Single-residue changes in a minibinder against a peptidylprolyl isomerase

The target is a peptidylprolyl isomerase from Bacillariophyta, or possibly one domain of it.

Target sequence: MFTRRRTRGIKYQVTAPPTDSDSPSPVRGQKVKTKYTLWLNGFPEDTPSAQKIDSSKGPFGDKPFEFFAGVSQVIKGWDLTILDMKVGEERKLVIPAVLGYGEKGAGGQIPGGSTLYFKVELAEIGPAPSLNADQKKWLEDNPL

Starting binder sequence: MTKEELKEEFKHFFKQNAILNPNTDAREAKEKAREKFSGVSQKEFDEILEEIEDVIDELFKGRRKKNQ

Predicted structure:
């Protein structure tokens, strides 16, 4: 069942359920692999104004993007979303600028104040993180 | 994979990093690239970075290395 929802200011719709609804979501510091596409101005199924900006699909196939979840390696809207997802799950996301690139934007392709339209699949969760004392302290000091 | 194909993979990776994290600068992205492309010899890695330096510079224009 696909229902439009909100979390932390992000609107989302589950477009594919997780492979196992009882599996864990990522914990902060875990490496994850994601497949994605980013549009501005809306999703292509909703408007001809949709502008594709970036995708995990590379020149030689879909290349999942790897990052450490929940530690600010990606925009805030992604960190908040990915920690709520499970492997195999796909979501459409509408991320407000404050959880994306703010008023500054990103490069020449994403103007300041842009709402971000993502389709994101959590393809893989890596092994549990092995955090040292400094990393654990940082997490305590930097709650999401 | 040919060198030219590998260059296109590198360009794609740098674009992903520039887009998905506006706080990443070119030096940090190159460090991530070393890990991502660990199967590439250091010599070929350095050659590719040099050959696509203009692309990297444009993607990360105006970004400065953040201190730890």
């Amino acid at each position: 069942m696909f229902t439009r929802r909100r979390t932390r200011g992000i609107k989302y719709q589950v477009t594919a359920p997780p492979t196992d609804s009882d599996s864990p979501s990522p914990v902060r510091g875990q490496k994850v692999k994601t497949k994605y596409t980013l549009w501005l101005n809306g999703f292509p199924e909703d408007t001809p104004s949709a502008q594709k900006i970036d995708s995990s699909k590379g020149p030689f196939g879909d290349k999942p993007f790897e990052f450490f979840a929940g530690v600010s390696q990606v925009i805030k809207g992604w960190d908040l979303t990915i920690l709520d997802m499970k492997v195999g799950e796909e979501r459409k996301l509408v991320i407000p600028a404050v959880l994306g690139y703010g008023e500054k934007g990103a490069g020449g392709q994403i103007p300041g104040g842009s709402t971000l339209y993502f389709k994101v699949e959590l393809a893989e969760i890596g092994p549990a993180p092995s955090l040292n004392a400094d990393q654990k302290k940082w997490l305590e000091d930097n709650p999401l | 994979m040919t060198k030219e194909e590998l260059k296109e993979e590198f360009k794609h990776f740098f674009k992903q990093n520039a887009i998905l994290n506006p706080n990443t600068d070119a030096r940090e992205a190159k460090e991530k690239a070393r890990e991502k492309f660990s199967g590439v010899s250091q010599k070929e890695f350095d050659e590719i970075l040099e050959e696509i330096e203009d692309v990297i510079d444009e993607l990360f224009k105006g970004r400065r290395k953040k201190n730890q």

All structures and outcomes described here are computational predictions, and none has been checked by experiment.

1. Binder leucine 20, in the first helix, is changed to methionine. Leu20 lies against target Tyr36, Phe65, Trp78 and Phe118 and forms a backbone hydrogen bond with Ile75. With methionine included, the binder is predicted to outbind the starting design. Met20 keeps the same aromatic partners, although the backbone bond is lost. Its flexible, unbranched chain and polarizable sulfur may suit this aromatic pocket better. This variant becomes the working design, the best so far and the basis for further changes.

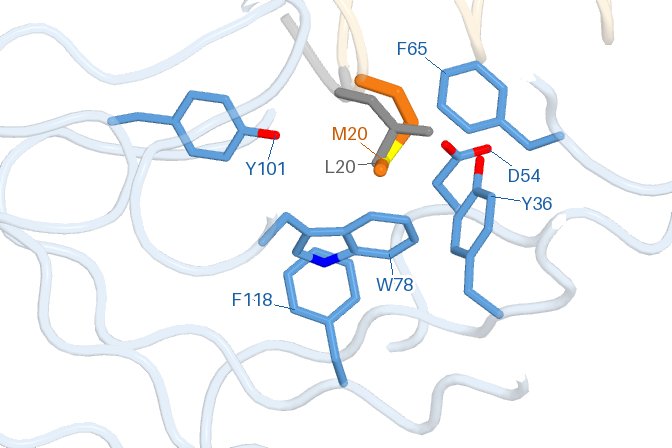
Leucine 20 to methionine among target Tyr36, Phe65, Trp78 and Phe118, with the old side chain in gray, the new one in orange and target residues in blue. Each close-up shows one of several predicted models, with close polar atoms joined by dashes; the text counts only contacts that most of the models share.

2. Binder glutamate 8, which rests on target Pro59 from the first helix, is changed to proline. In terms of predicted binding, this is neither a gain nor a loss relative to the working design. Pro8 still meets Pro59, while binder Glu5 loses contact with target Phe60 and binder Glu9 with Pro59. The acidic group at position 8 therefore seems dispensable. The change is not kept.

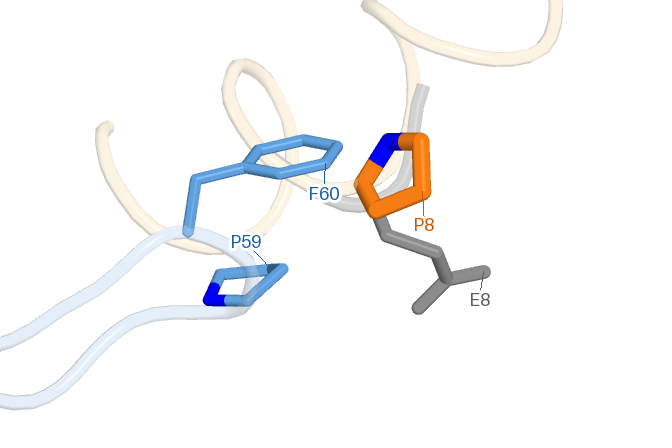
Glutamate 8 to proline, with target Pro59 and Phe60.

3. Binder leucine 59, in the third helix, is changed to phenylalanine. Leu59 only grazes target Gly107 and Gln109. In this model, the change appears to leave the binder better at binding the target. Phe59 settles against Gln109, probably because the larger, flat ring spans a gap that leucine leaves mostly open. The working design now carries Met20 and Phe59.

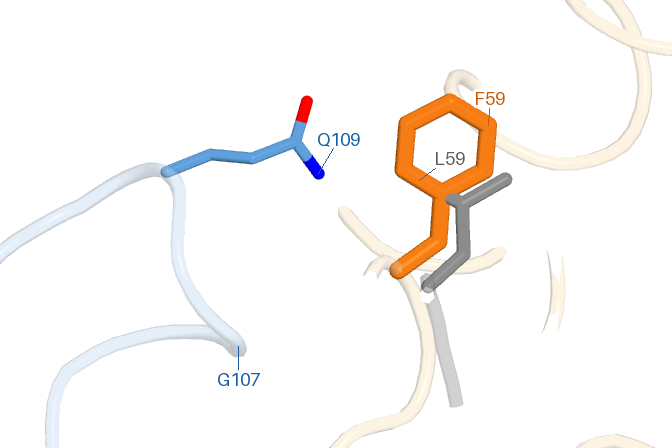
Leucine 59 to phenylalanine, with target Gly107 and Gln109.

4. Binder glutamate 5, near the start of the first helix and touching target Phe60, is changed to tyrosine. The predicted call is weaker binding. Tyr5 also touches Phe60, and binder Pro22 gains a contact with target Ile75. Pairing two aromatic rings might seem attractive, but these contacts do not account for the decline. Glu5 is retained.

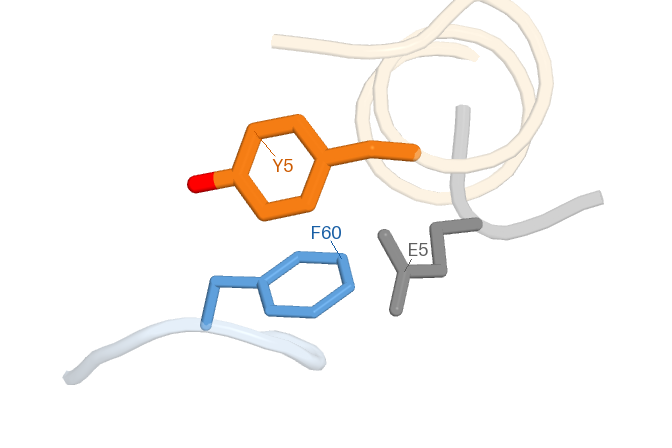
Glutamate 5 to tyrosine, beside target Phe60.

5. Binder glutamate 8, the neighbor of target Pro59, is changed to tyrosine. This variant is expected to bind the target much less tightly than the working design. Tyr8 still lies on Pro59, so the contacts offer no clear cause. Since the compact proline is tolerated here, a bulky ring may be hard to accommodate against this target loop. The change is discarded.

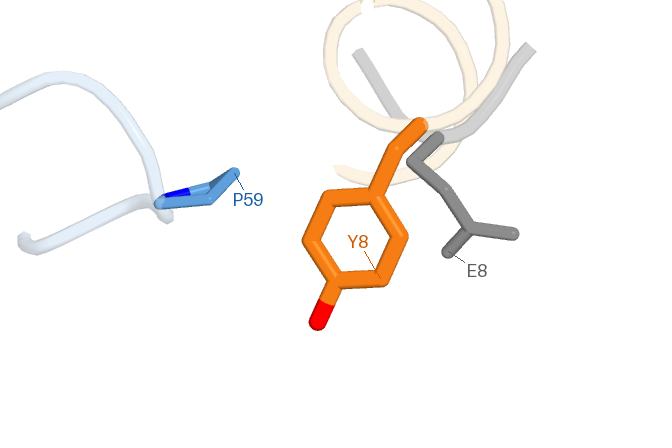
Glutamate 8 to tyrosine, beside target Pro59.

6. Binder methionine 20, seated among target Tyr36, Phe65, Trp78 and Phe118, is changed back to leucine, this time with Phe59 present. The reversal seems, in the model, strongly unfavorable to binding. Leu20 reaches the same aromatic residues. Elsewhere, binder Glu9 gains a salt bridge to target Lys63, and binder His12 and Lys15 touch target Ser56 and Asp54, respectively. These additions do not compensate, which suggests that fit within the pocket matters more. The result agrees with design 1, and Met20 stays.

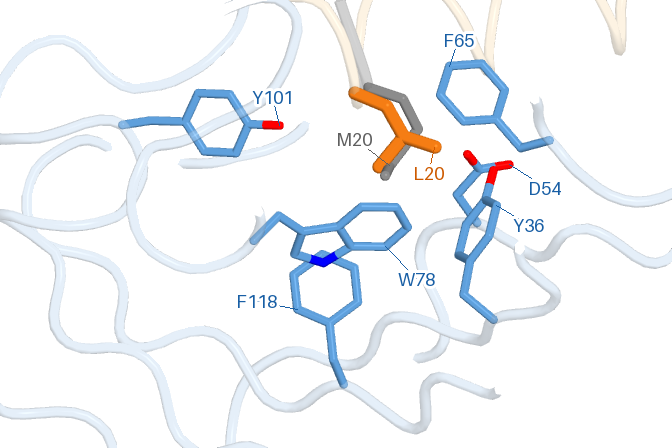
Methionine 20 to leucine, among target Tyr36, Phe65, Trp78 and Phe118.

7. Binder methionine 20 is changed to tyrosine, placing a ring where the methionine meets the target's aromatic pocket. With this change included, the binder is predicted to fall far short of the working design. The model finds no reliable bound arrangement, so new contacts cannot be assigned. A rigid ring with a polar hydroxyl may simply not fit where a flexible chain does. The working design is unchanged.

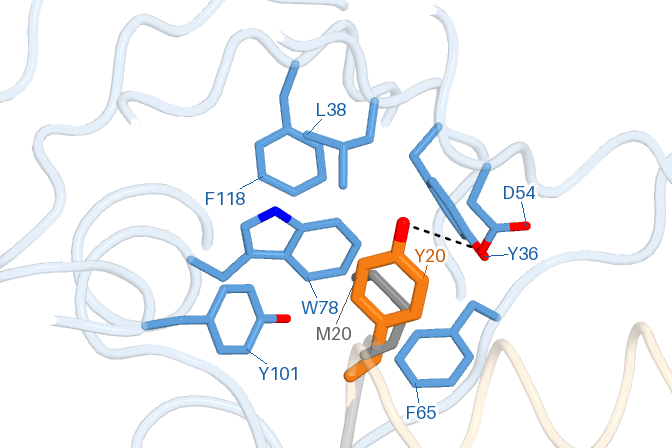
Methionine 20 to tyrosine, with target Tyr36, Leu38, Phe65, Trp78 and Phe118.

8. Binder lysine 15, in the first helix, is changed to glutamate. Lys15 donates a hydrogen bond to the backbone of target Ile53. For predicted binding, this is a large step backward from the working design. Glu15 forms a hydrogen bond to target Gln109, but gives up the Ile53 bond and brings a negative charge close to target Asp54. The lost bond and the repulsion probably both contribute. Lys15 is retained.

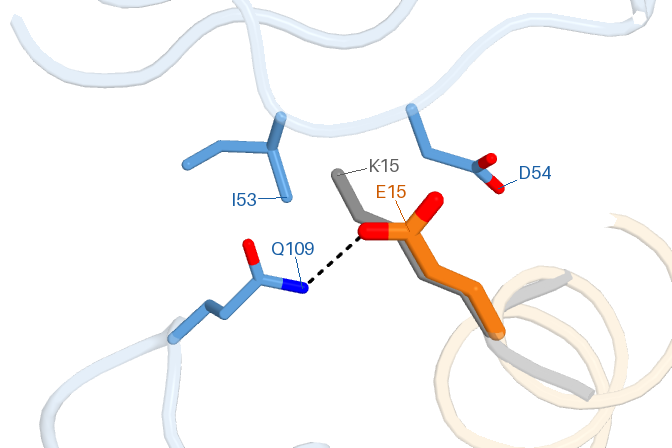
Lysine 15 to glutamate, with target Ile53, Asp54 and Gln109.

9. Binder isoleucine 19, late in the first helix, is changed to tyrosine. Ile19 lies against target Asp54 and Gln109, and its backbone forms a hydrogen bond with Tyr101. The modelled binder appears much worse at binding the target. Tyr19 keeps the Tyr101 bond, touches target Ile53, Asp54, Ala106 and Ile110, and hydrogen-bonds to Gln109. Binder Lys15 and Pro22 also gain contacts, but binder Phe59 loses its hold on Gln109. The larger ring may disturb the fit around that glutamine despite its wider reach. Ile19 stays.

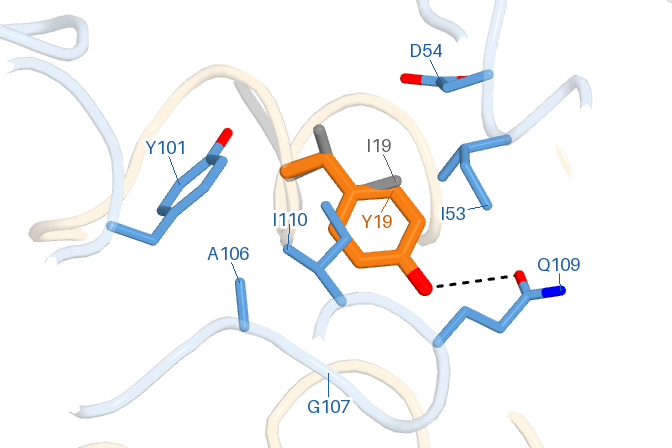
Isoleucine 19 to tyrosine, with target Ile53, Asp54, Tyr101, Ala106, Gln109 and Ile110.

10. Binder glutamine 16, in the first helix, is changed to lysine. Gln16 hydrogen-bonds to target Tyr36 and rests on Phe65. The computed call is much weaker binding. Lys16 still touches Tyr36, but bonds instead to the backbone of target Lys63 and leaves Phe65. Binder His12, Lys15 and Pro22 gain contacts, while Phe59 parts from target Gln109. A neutral amide, able both to donate and to accept hydrogen bonds, likely suits the rim of the aromatic pocket better than a charged amine. The change is not adopted.

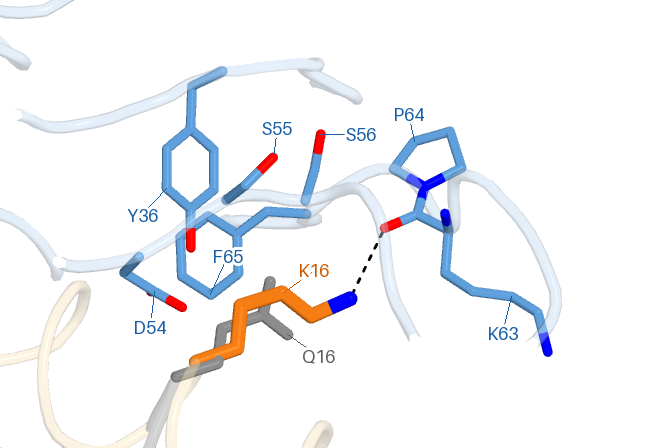
Glutamine 16 to lysine, with target Tyr36, Lys63 and Phe65.

11. Binder methionine 20, which occupies the pocket of target Tyr36, Phe65, Trp78 and Phe118, is changed to isoleucine. The resulting binder is predicted to hold the target far less tightly than the working design. Ile20 keeps these partners and adds target Val74. Binder His12 gains target Ser56, and binder Phe59 loses target Gln109. Taken with leucine and tyrosine, this suggests that hydrophobic character is not enough and that the pocket prefers a slender, unbranched chain. Met20 is kept.

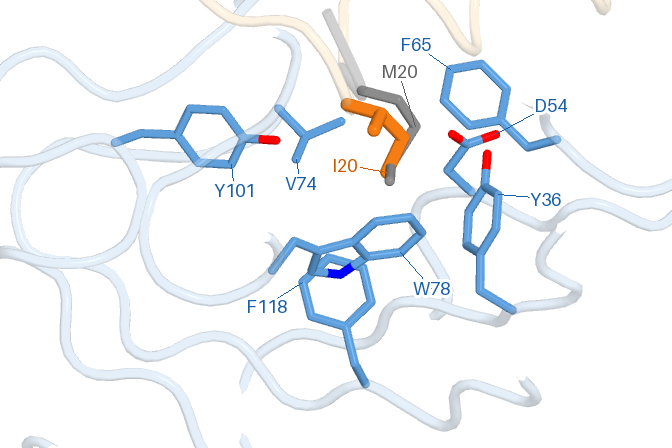
Methionine 20 to isoleucine, with target Tyr36, Phe65, Val74, Trp78 and Phe118.

12. Binder isoleucine 19, whose side chain touches target Asp54 and Gln109, is changed to serine. Placed in the working design, serine seems highly unfavorable to predicted binding. No dependable structure of the complex emerges, so any explanation is tentative. A small polar residue probably leaves unfilled the space that isoleucine occupies, whereas tyrosine may overfill it. The change is discarded.

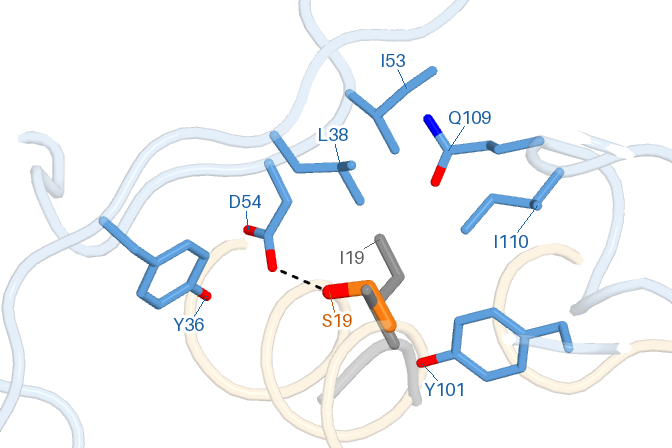
Isoleucine 19 to serine, with target Leu38, Asp54, Tyr101, Gln109 and Ile110.

13. Binder lysine 15, the hydrogen-bond partner of the target Ile53 backbone, is changed to methionine. With methionine here, the binder is expected to underperform the working design by a wide margin. Met15 touches target Asp54, and binder Ile19 gains target Ile110, but the Ile53 bond is gone. Methionine is similar to lysine in shape and carries no charge, so repulsion is not needed for a large loss here. The amine itself, a positive donor near Asp54, appears to matter. Lys15 stays.

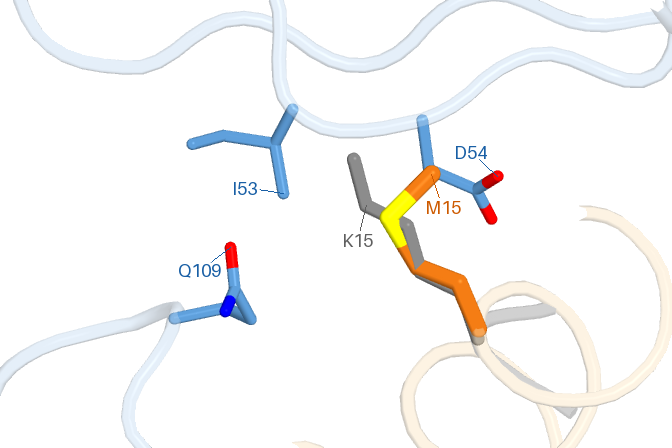
Lysine 15 to methionine, with target Ile53, Asp54 and Gln109.

14. Binder glutamate 8, in contact with target Pro59, is changed to serine. In terms of modelled binding, the variant is about level with the working design. Ser8 maintains the Pro59 contact. Glutamate, proline and serine all perform similarly, which points to a position indifferent to charge but unsuited to a large ring such as tyrosine. With no gain to carry forward, Glu8 remains.

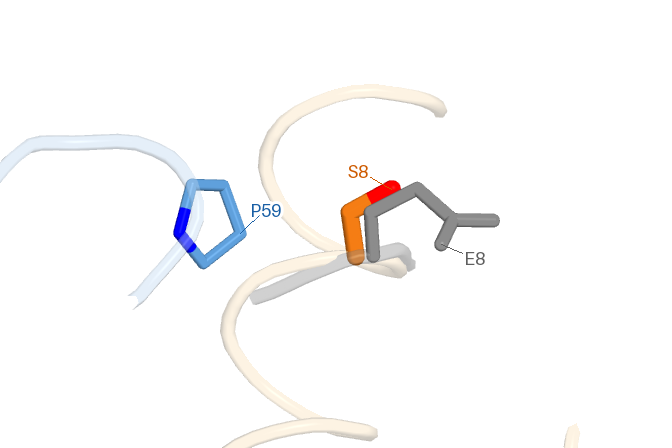
Glutamate 8 to serine, beside target Pro59.

15. Binder isoleucine 19, lying between target Asp54 and Gln109, is changed to lysine. In this model, the change leaves the binder far worse at binding the target. The complex cannot be modelled with confidence, and there is no evidence of a salt bridge to Asp54. Together with tyrosine and serine, this suggests a need for a medium-sized nonpolar side chain, despite the polar neighbors. Ile19 is retained.

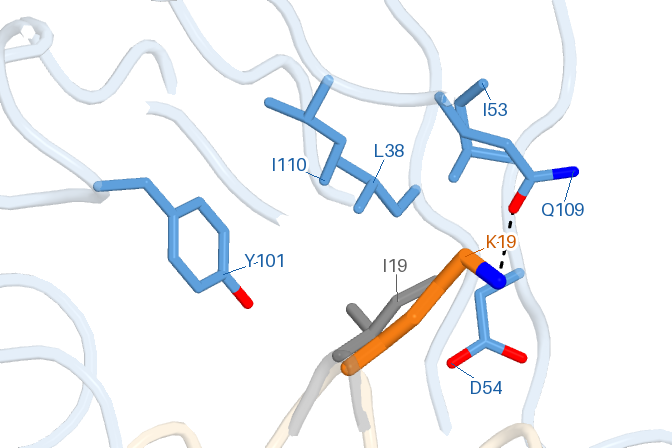
Isoleucine 19 to lysine, with target Leu38, Asp54, Tyr101, Gln109 and Ile110.

16. Binder phenylalanine 59, which leans on target Gln109 from the third helix, is changed to valine. The call from the prediction is weaker binding. Val59 makes only glancing contact with target Gly107. Binder Lys15 also loses its bond to target Ile53, while binder Pro22 gains target Ile75. Like leucine, valine seems too short to engage Gln109 fully. Phe59 is kept.

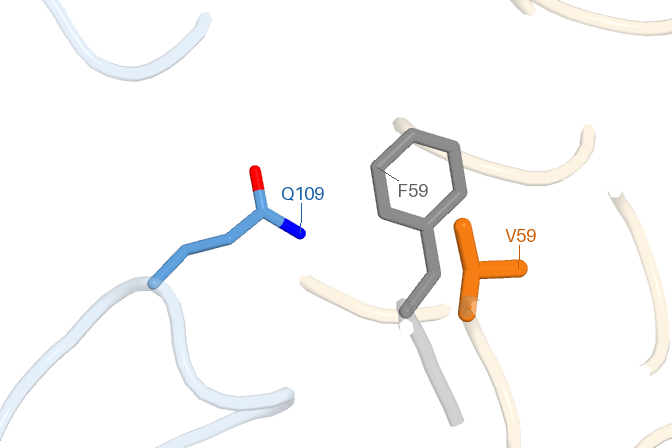
Phenylalanine 59 to valine, near target Gln109.

17. Binder asparagine 21, in the loop after the first helix, is changed to leucine. Asn21 forms a hydrogen bond to the backbone of target Gln73. This variant is predicted to bind the target more tightly than the working design. Leu21 gives up the bond but lies against both Gln73 and target Phe65. It probably extends the nonpolar surface beside binder Met20, which may be worth more than a hydrogen bond that water can also supply. The change is adopted.

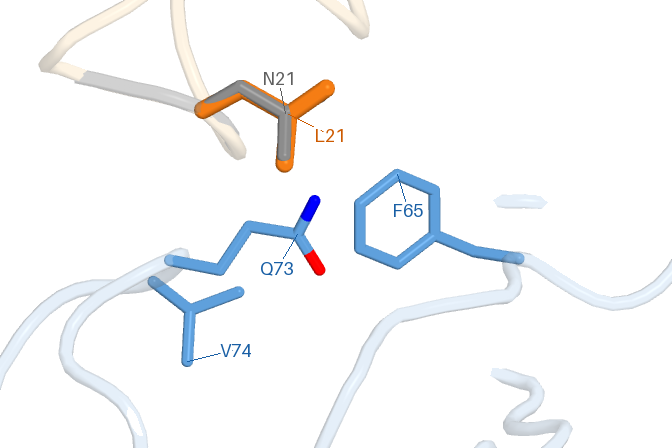
Asparagine 21 to leucine, with target Phe65, Gln73 and Val74.

Design 17 is the best overall. It combines leucine 20 to methionine, asparagine 21 to leucine and leucine 59 to phenylalanine. Its interface is modelled with confidence, and it is predicted to bind far better than the starting design.

Final binder sequence: MTKEELKEEFKHFFKQNAIMLPNTDAREAKEKAREKFSGVSQKEFDEILEEIEDVIDEFFKGRRKKNQ

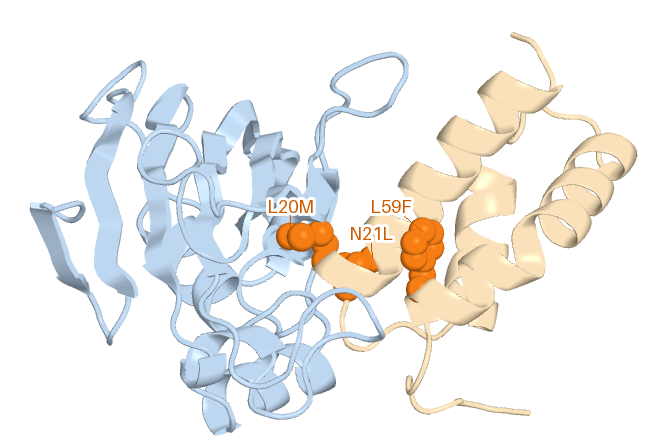
The final complex, with the target in pale blue, the binder in pale orange and the side chains that differ from the start as orange spheres.

Against this target, the predictions favor an interface centered on the end of the binder's first helix. Position 20 does best with flexible, unbranched methionine in the pocket of target Tyr36, Phe65, Trp78 and Phe118, flanked by nonpolar isoleucine at 19 and leucine at 21. Position 15 favors lysine, a positive donor to the target Ile53 backbone near Asp54, and position 16 favors neutral glutamine bonded to target Tyr36. From the third helix, phenylalanine at 59 provides the reach to meet target Gln109. Position 8 is more permissive, accepting glutamate, proline or serine.

The predictions argue against branched or aromatic residues at 20, small polar, charged or bulky residues at 19, removal of the amine at 15, lysine at 16, shorter aliphatic chains at 59, and tyrosine at 5 or 8. Added contacts alone are a poor guide, and the favored side chains appear to be those that match the shape and polarity of their site.